Mutations in a minibinder against a bacterial DUF5615 domain protein

The target was a DUF5615 domain-containing protein from bacteria.

Target sequence: MRLFIDECLSPTFARQLAELGHDAIHPLHGGRRGQLDHTVKDACIAEDRVIVTENVGDFKALLGKEPIHPGLIALPQTGRVQGWALILAALAFLERQGRDPMDALVNHCLEFDETGKPRLHPLFAPD

Starting binder sequence: QTKTYLIVLFTEDAAEAFEDEDEDEEALENLNYAYVTEDEDDEDDEFYPELGFDDPEAERIAKKVVKRARREGRAISYENDDLGIEFIVIEIDV

Here is the predicted structure of the unmutated complex.
């Protein structure tokens, strides 16, 4: 998958995802440190990158205004060990949807419910 | 009725490297994960060959943690001090 790891998440996630064969970037590794969320959103749409973030409300609002977007993986605020496990679970869940994981996430958001189970739902412009 | 679980294994060193924000590439080499598919009534589910668990005790414990996650209906985090590992189990089936 093509992924953008939000600045507030560990840069280690991007490195470990690259070891797994994904095209993942983090702002500290790509010289994008300190970018505004709007700038991040525009770059990810242009580059066809799924945003992985703990800042769920802001990115839902930004992506929800777009007619088409690569999607969002929304992490709960947890420790980094659990956060990594949740990222792996999100990727595995997407691979089991019976189609390309990138296609499954177009105009969608992946979140985790209170039992820790991944859930995929549409994320559309309000109108 | 089958359910599939992701098991993530962290050694003690790898878990500490993640939590301390100081990345130690040697410690992170011990990150591992596996998929387990479990039938509701079948205790003979196999781990995938690529688990990397050389210790049969680790594989035995991982199976028990998966059954606990299924029984309790939630993600489970289990730490084993004797093996110096942590398991995190998450249901990934639809």
């Amino acid at each position: 998958m093509r992924l953008f790891i939000d600045e507030c998440l560990s840069p280690t996630f991007a490195r470990q995802l690259a070891e797994l064969g994904h095209d993942a970037i983090h702002p500290l590794h790509g010289g994008r440190r300190g970018q505004l969320d709007h700038t991040v959103k525009d770059a990810c749409i242009a580059e066809d990158r799924v945003i992985v973030t703990e800042n769920v409300g802001d990115f839902k609002a930004l992506l929800g205004k777009e007619p088409i977007h690569p999607g969002l993986i929304a992490l709960p605020q947890t420790g980094r060990v659990q956060g990594w496990a949740l990222i792996l679970a999100a990727l595995a869940f997407l691979e089991r949807q019976g189609r390309d994981p990138m296609d499954a996430l177009v105009n969608h958001c992946l979140e985790f419910d209170e039992t820790g189970k991944p859930r995929l739902h549409p994320l559309f412009a309000p109108d | 009725q089958t359910k599939t679980y992701l098991i993530v294994l962290f050694t003690e060193d790898a878990a500490e490297a993640f939590e301390d924000e100081d990345e130690d590439e040697e410690a992170l080499e011990n990150l591992n994960y596996a998929y387990v598919t479990e039938d509701e009534d079948d205790e003979d589910d196999e781990f995938y060959p690529e688990l990397g668990f050389d210790d049969p005790e680790a594989e035995r414990i991982a199976k028990k943690v998966v059954k606990r996650a299924r029984r309790e209906g939630r993600a489970i985090s289990y730490e084993n001090d004797d093996l110096g590992i942590e398991f995190i189990v998450i249901e990934i089936d639809v």

Every structure and effect described here was predicted, and none was measured.

What F10Y, E25S, A75P and I92L together produced was far weaker predicted binding than that of the starting binder, the first reference. The mutant could not be placed reliably on the target. Binder F10 had rested against target V81 and W84, and I92 against target A89, A92, F93 and R96, while E25 had no lasting contact. A75 had made a backbone hydrogen bond with target T115, which proline might disturb, but no single mutation could be blamed.

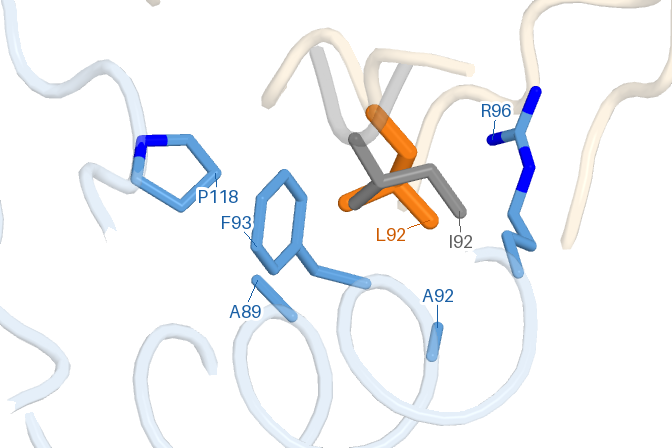
I92L near target A89, A92, F93 and R96, with the old side chain gray, the new one orange and target residues blue. Only one of the repeated predictions is pictured each time, with dashes for its possible hydrogen bonds; the text follows the consensus of the predictions, so the two can differ.

When F18H, E86I, E91K and V94I were put into the binder, predicted affinity fell steeply, and no dependable pose emerged. Binder F18 had lain against target T12, F13 and W84, and E91 had formed a salt bridge with target K117; E86 and V94 only grazed the target. A more polar ring beside aromatic residues and a positive charge facing lysine were both plausible causes.

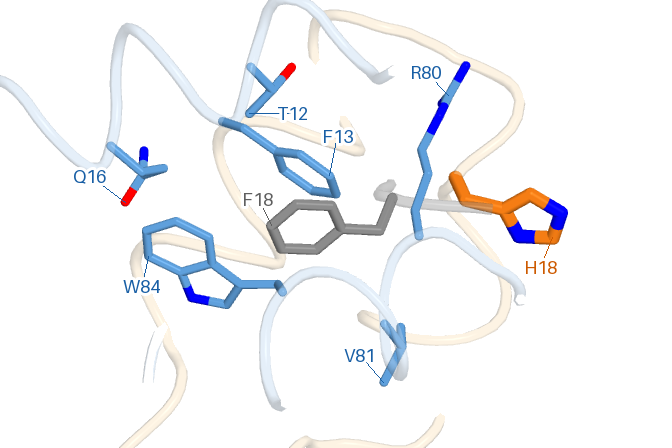
F18H with target T12, F13 and W84.

The effect of S77N was neutral for modelled binding. Serine in the binder's third strand had no persistent contact, and asparagine merely brushed target Q82, apparently too lightly to matter.

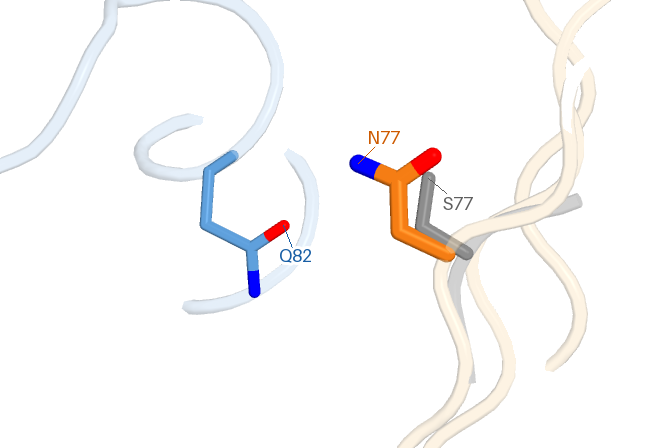
S77N beside target Q82.

Predicted affinity after D20N stood about level with that of the reference. Binder D20, in the first helix, had only skimmed target R80, and asparagine made no stable contact, so the charge seemed dispensable. Nearby, binder E19 came to lie against target R80, while L28 left target T12.

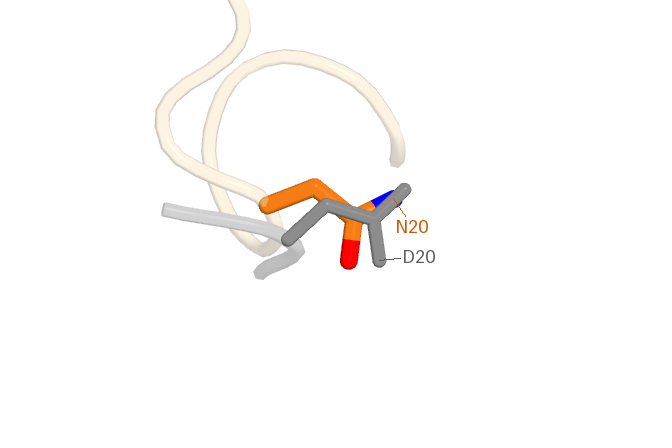
D20N, with no target residue near enough to be drawn.

The D93Y mutant was expected to bind far less avidly than the reference. Aspartate in the binder's terminal loop had formed a salt bridge with target R96, whereas the mutant had no trustworthy pose. Since this mutation came alone, the position clearly mattered to the prediction, probably through the lost charge pairing, the added bulk or both.

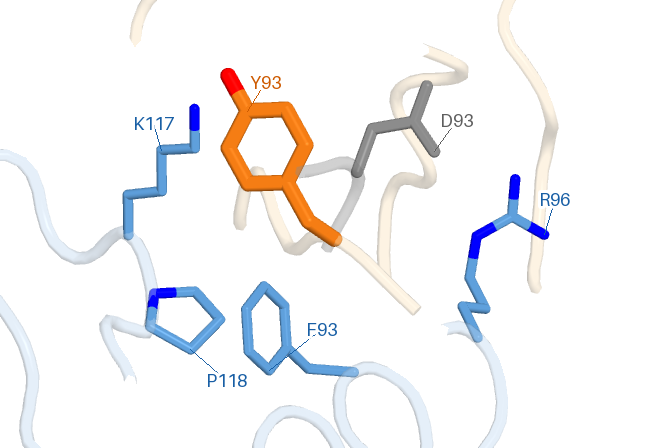
D93Y laid onto the earlier design's pose, near target F93, R96 and K117.

E23H produced essentially unaltered predicted binding. This binder loop position lost its salt bridge with target R15, and binder E19 lost its hydrogen bond and packing with target V81. Salt bridges were evidently not all equal; this one may have been worth little because water competes well for charges on a flexible loop.

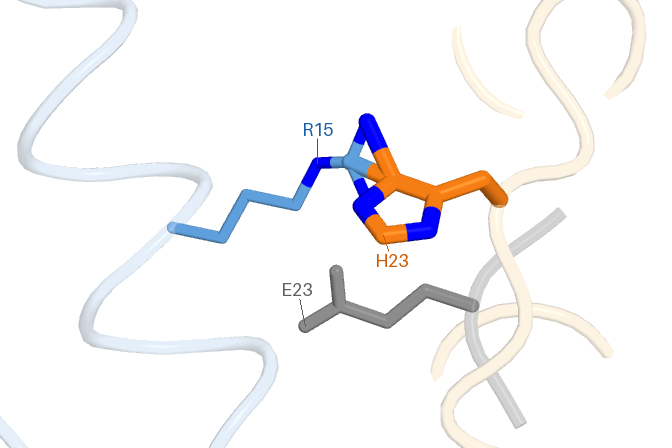
E23H near target R15, with the old binder laid onto the new pose.

With F18M, E19I, Y33W and G73N in the binder, computed affinity dropped sharply, and the pose became uncertain. The mutations replaced the ring of binder F18, the carboxylate of E19, which had hydrogen-bonded to the backbone of target R80 and V81, and Y33, which had lain on target L20 and L88. G73 had scarcely reached target T115. Their separate effects could not be resolved.

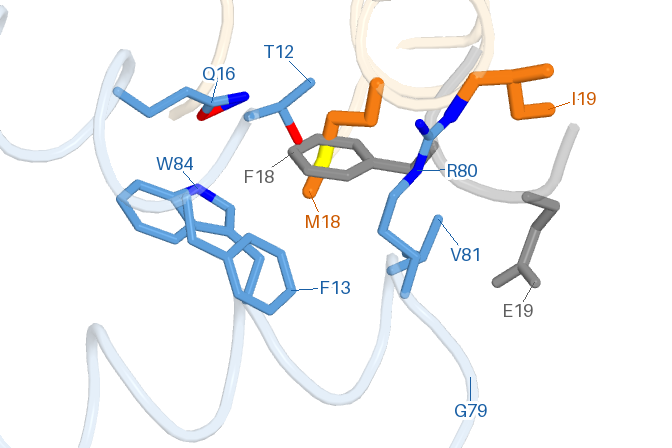
F18M and E19I near target F13, R80, V81 and W84.

The combination E19Q, E25I, E86I and V94H was neutral for predicted binding. Binder Q19 kept a hydrogen bond with target R80 but gave up target V81. H94 gained a hydrogen bond to target Q97, and L28 settled against target Q16, while neither new isoleucine engaged the target. Gains and losses may have cancelled, and E86I now looked an unlikely cause of the earlier collapse.

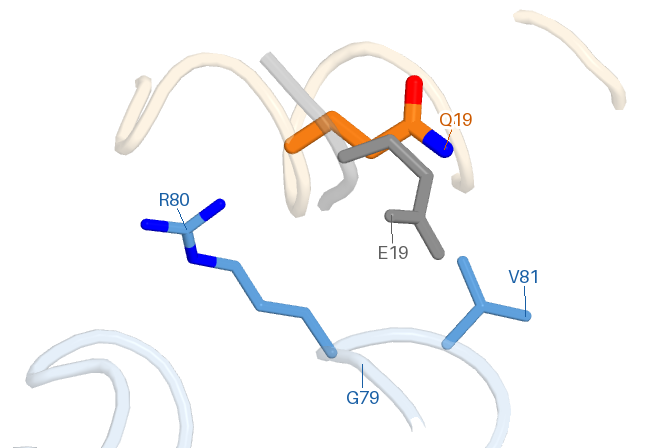
E19Q with target G79, R80 and V81.

After F18I, modelled affinity remained about that of the reference. Phenylalanine had contacted target T12, F13 and W84; isoleucine lay against target R80 and V81 instead, and binder E19 also leaned on R80. An aromatic ring was thus not required, perhaps because a branched hydrocarbon could find other packing close by.

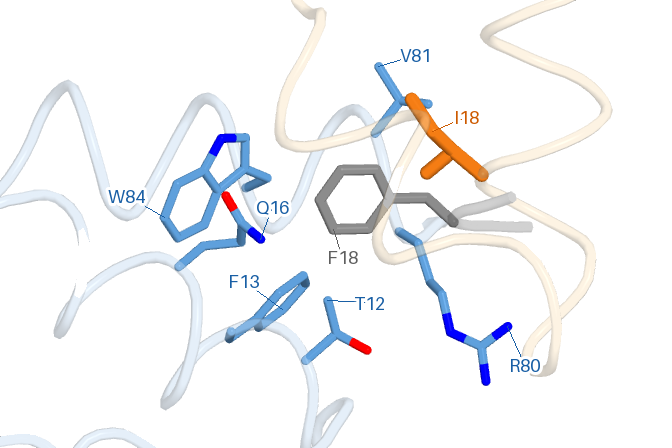
F18I among target T12, F13, R80, V81 and W84.

The Y35I mutant was predicted to bind more avidly and became the new reference. Both side chains, on the binder's second strand, rested on target A92, and the only added contact was between binder V94 and target R96. The contacts explained little of the gain. Isoleucine favors strands and may have steadied the sheet or fitted more neatly against the small alanine.

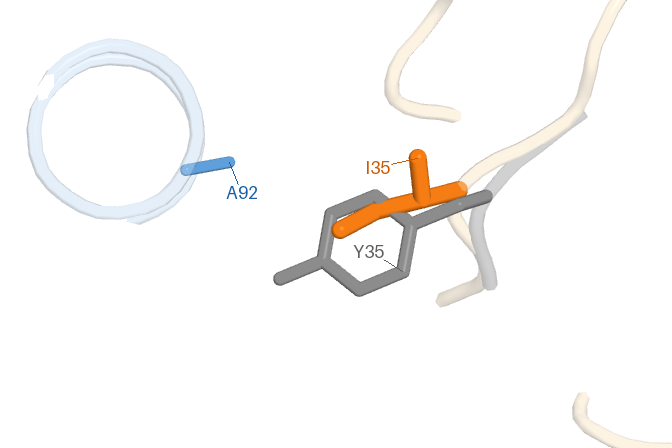
Y35I beside target A92.

L31F, I61L, R74L and G84N together gave weaker predicted binding. Binder position 31 moved from target Q16 to V81, position 74 stayed on target T115, and positions 61 and 84 remained out of contact. Binder F18 and E19 found new contacts along target G79 to V81, but F10 and F18 both lost target W84, and V8 lost target L88. The larger ring at 31 may have crowded its neighbors off the tryptophan, although it was not tested alone.

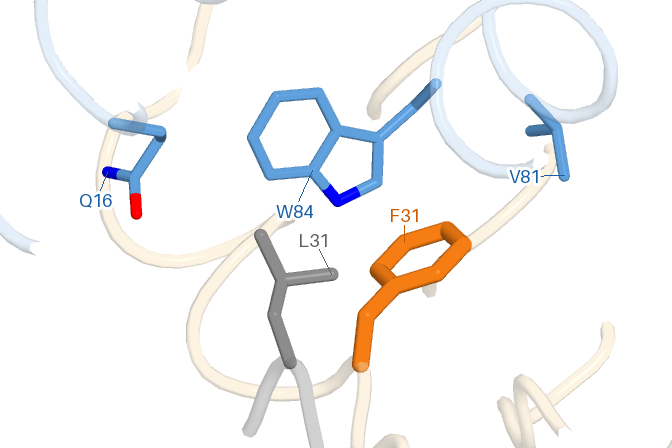
L31F near target Q16, V81 and W84.

When T4P was introduced, predicted affinity fell a long way. Threonine in the binder's first strand had both packed against target R96 and hydrogen-bonded to it; proline kept only the packing. Also lost were the salt bridge from binder D93 to R96, the contact of I35 with target A92 and the hydrogen bond from E19 to the backbone of target R80. Lacking both a hydroxyl and a backbone NH, proline probably removed a polar anchor and distorted the strand.

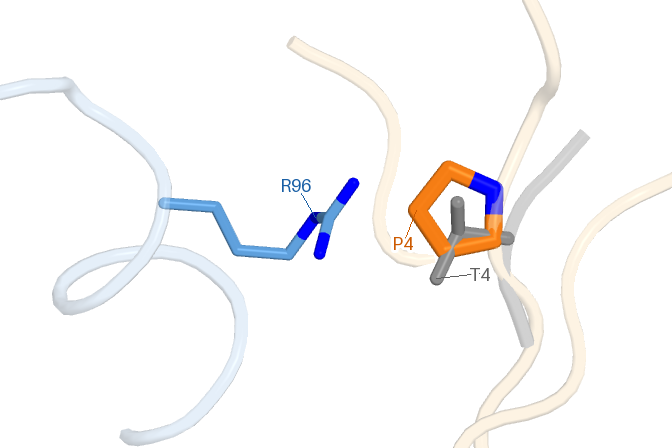
T4P beside target R96.

F10Y on its own had a neutral effect on computed binding. Tyrosine preserved the packing on target V81 and W84 and added hydrogen bonds to the backbone of target V81 and A85, while binder L31 lost target Q16. The new bonds may only have repaid the cost of taking a hydroxyl out of water.

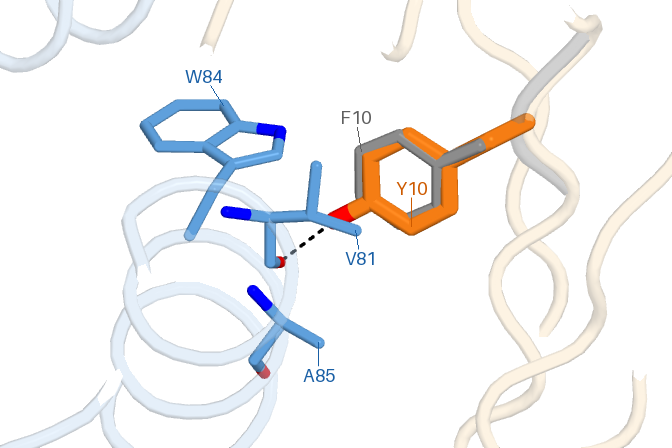
F10Y with target V81, W84 and A85.

Predicted affinity after E23D was much the same as that of the reference. The shorter side chain kept the salt bridge with target R15 but no longer packed against it, consistent with the tolerance this position had shown for histidine.

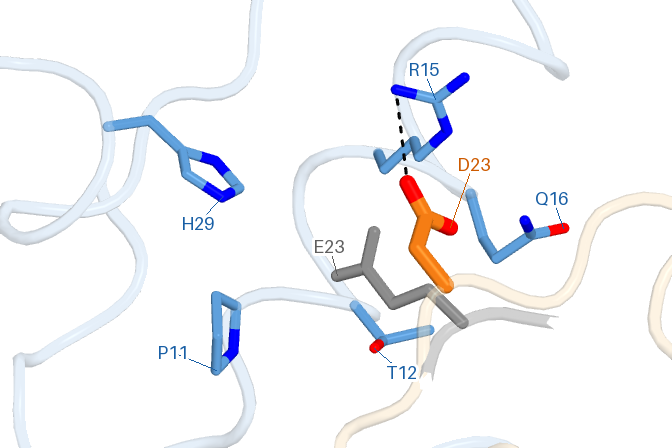
E23D near target P11, T12 and R15.

The mutant carrying F10Y, F18L, E21D and A75M was expected to bind more avidly, and it replaced the reference. Binder L18 kept target T12, F13 and W84, added V81 and made a backbone hydrogen bond with target R80. D21 retained the packing on target P11 and the salt bridge with R80, and gained a hydrogen bond to target S10. M75 kept the backbone bond with target T115 while its longer side chain reached target Q82.

Binder L31 now met target W84, which Y10 had left, though Y10 stayed on V81. Binder V8 lost target L88, and E19 lost its bonds to the backbone of target R80 and V81. Since F10Y alone had been neutral, the gain probably involved the other mutations, but none could be singled out.

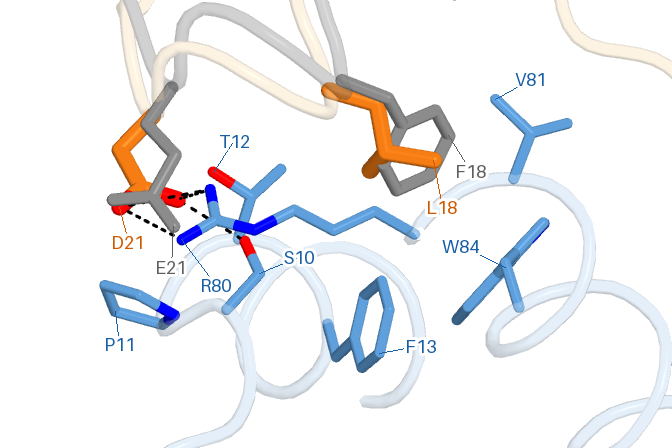
F18L and E21D among target S10, P11, F13, R80, V81 and W84.

S77N, tried again in this new background, left predicted binding unaltered. Asparagine once more just grazed target Q82, where serine had no regular contact. Binder L18 gained packing on target R80, and E23 lost its salt bridge with target R15, again without apparent cost.

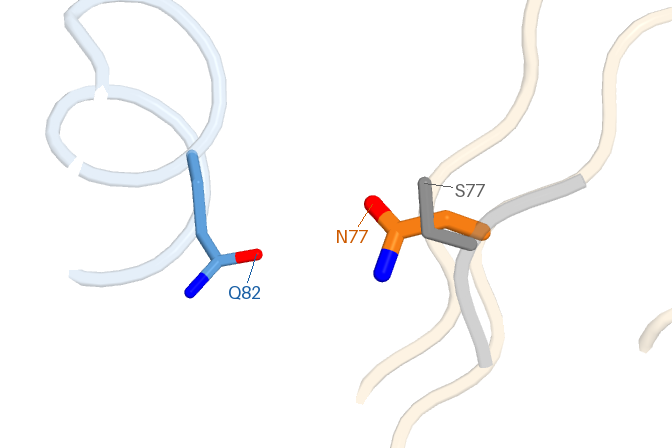
S77N next to target Q82.

When L31I was put into the binder, modelled affinity held. Isoleucine rested on target W84 as leucine had. Binder V8 regained target L88, and Y10 regained W84 and a hydrogen bond to the backbone of target V81, while L18 lost its backbone bond with target R80. The isomers seemed interchangeable here, and leucine was retained.

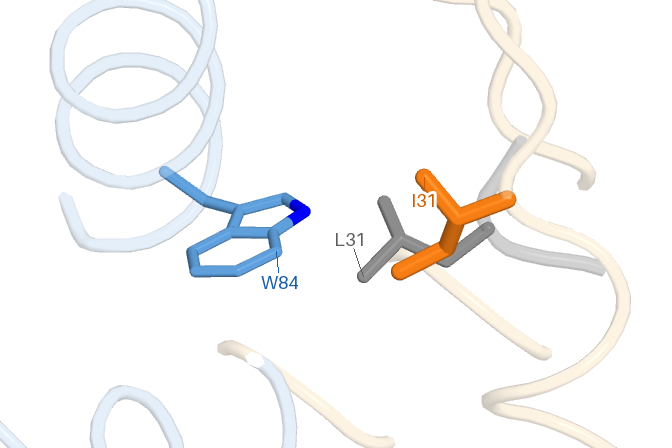
L31I beside target W84.

The best design carried Y35I together with F10Y, F18L, E21D and A75M. It was predicted to bind far better than the starting binder, with a confidently modelled interface.

Final binder sequence: QTKTYLIVLYTEDAAEALEDDDEDEEALENLNYAIVTEDEDDEDDEFYPELGFDDPEAERIAKKVVKRARREGRMISYENDDLGIEFIVIEIDV

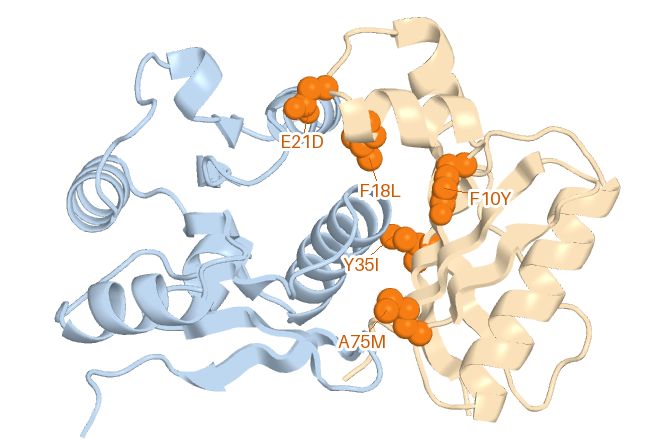
The final complex, with the target pale blue, the binder pale orange and the side chains that differ from the start as orange spheres.

The predictions favored a largely hydrophobic sheet laid against the target helix that includes V81, A85, L88, A89 and A92. Binder L6, V8, Y33, I88, I90 and I92 supplied this surface, though none was varied alone. Isoleucine was preferred to tyrosine at binder position 35, even though its contact with target A92 did not persist in the final model. Around target F13, V81 and W84, the suitable binder residues were phenylalanine or tyrosine at 10, leucine, isoleucine or phenylalanine at 18, and leucine or isoleucine at 31.

Among polar contacts, the predictions most clearly favored keeping binder T4 and D93 against target R96. The best design also had acids at 21 and 91, facing target R80 and K117, and methionine at 75, with its backbone bonded to target T115. Binder positions 20, 23 and 77 tolerated the changes tried. Proline at 4 and tyrosine at 93 were the clearest things to avoid, while proline at 75, histidine or methionine at 18, phenylalanine at 31 and lysine at 91 were suspect only as members of unfavorable combinations.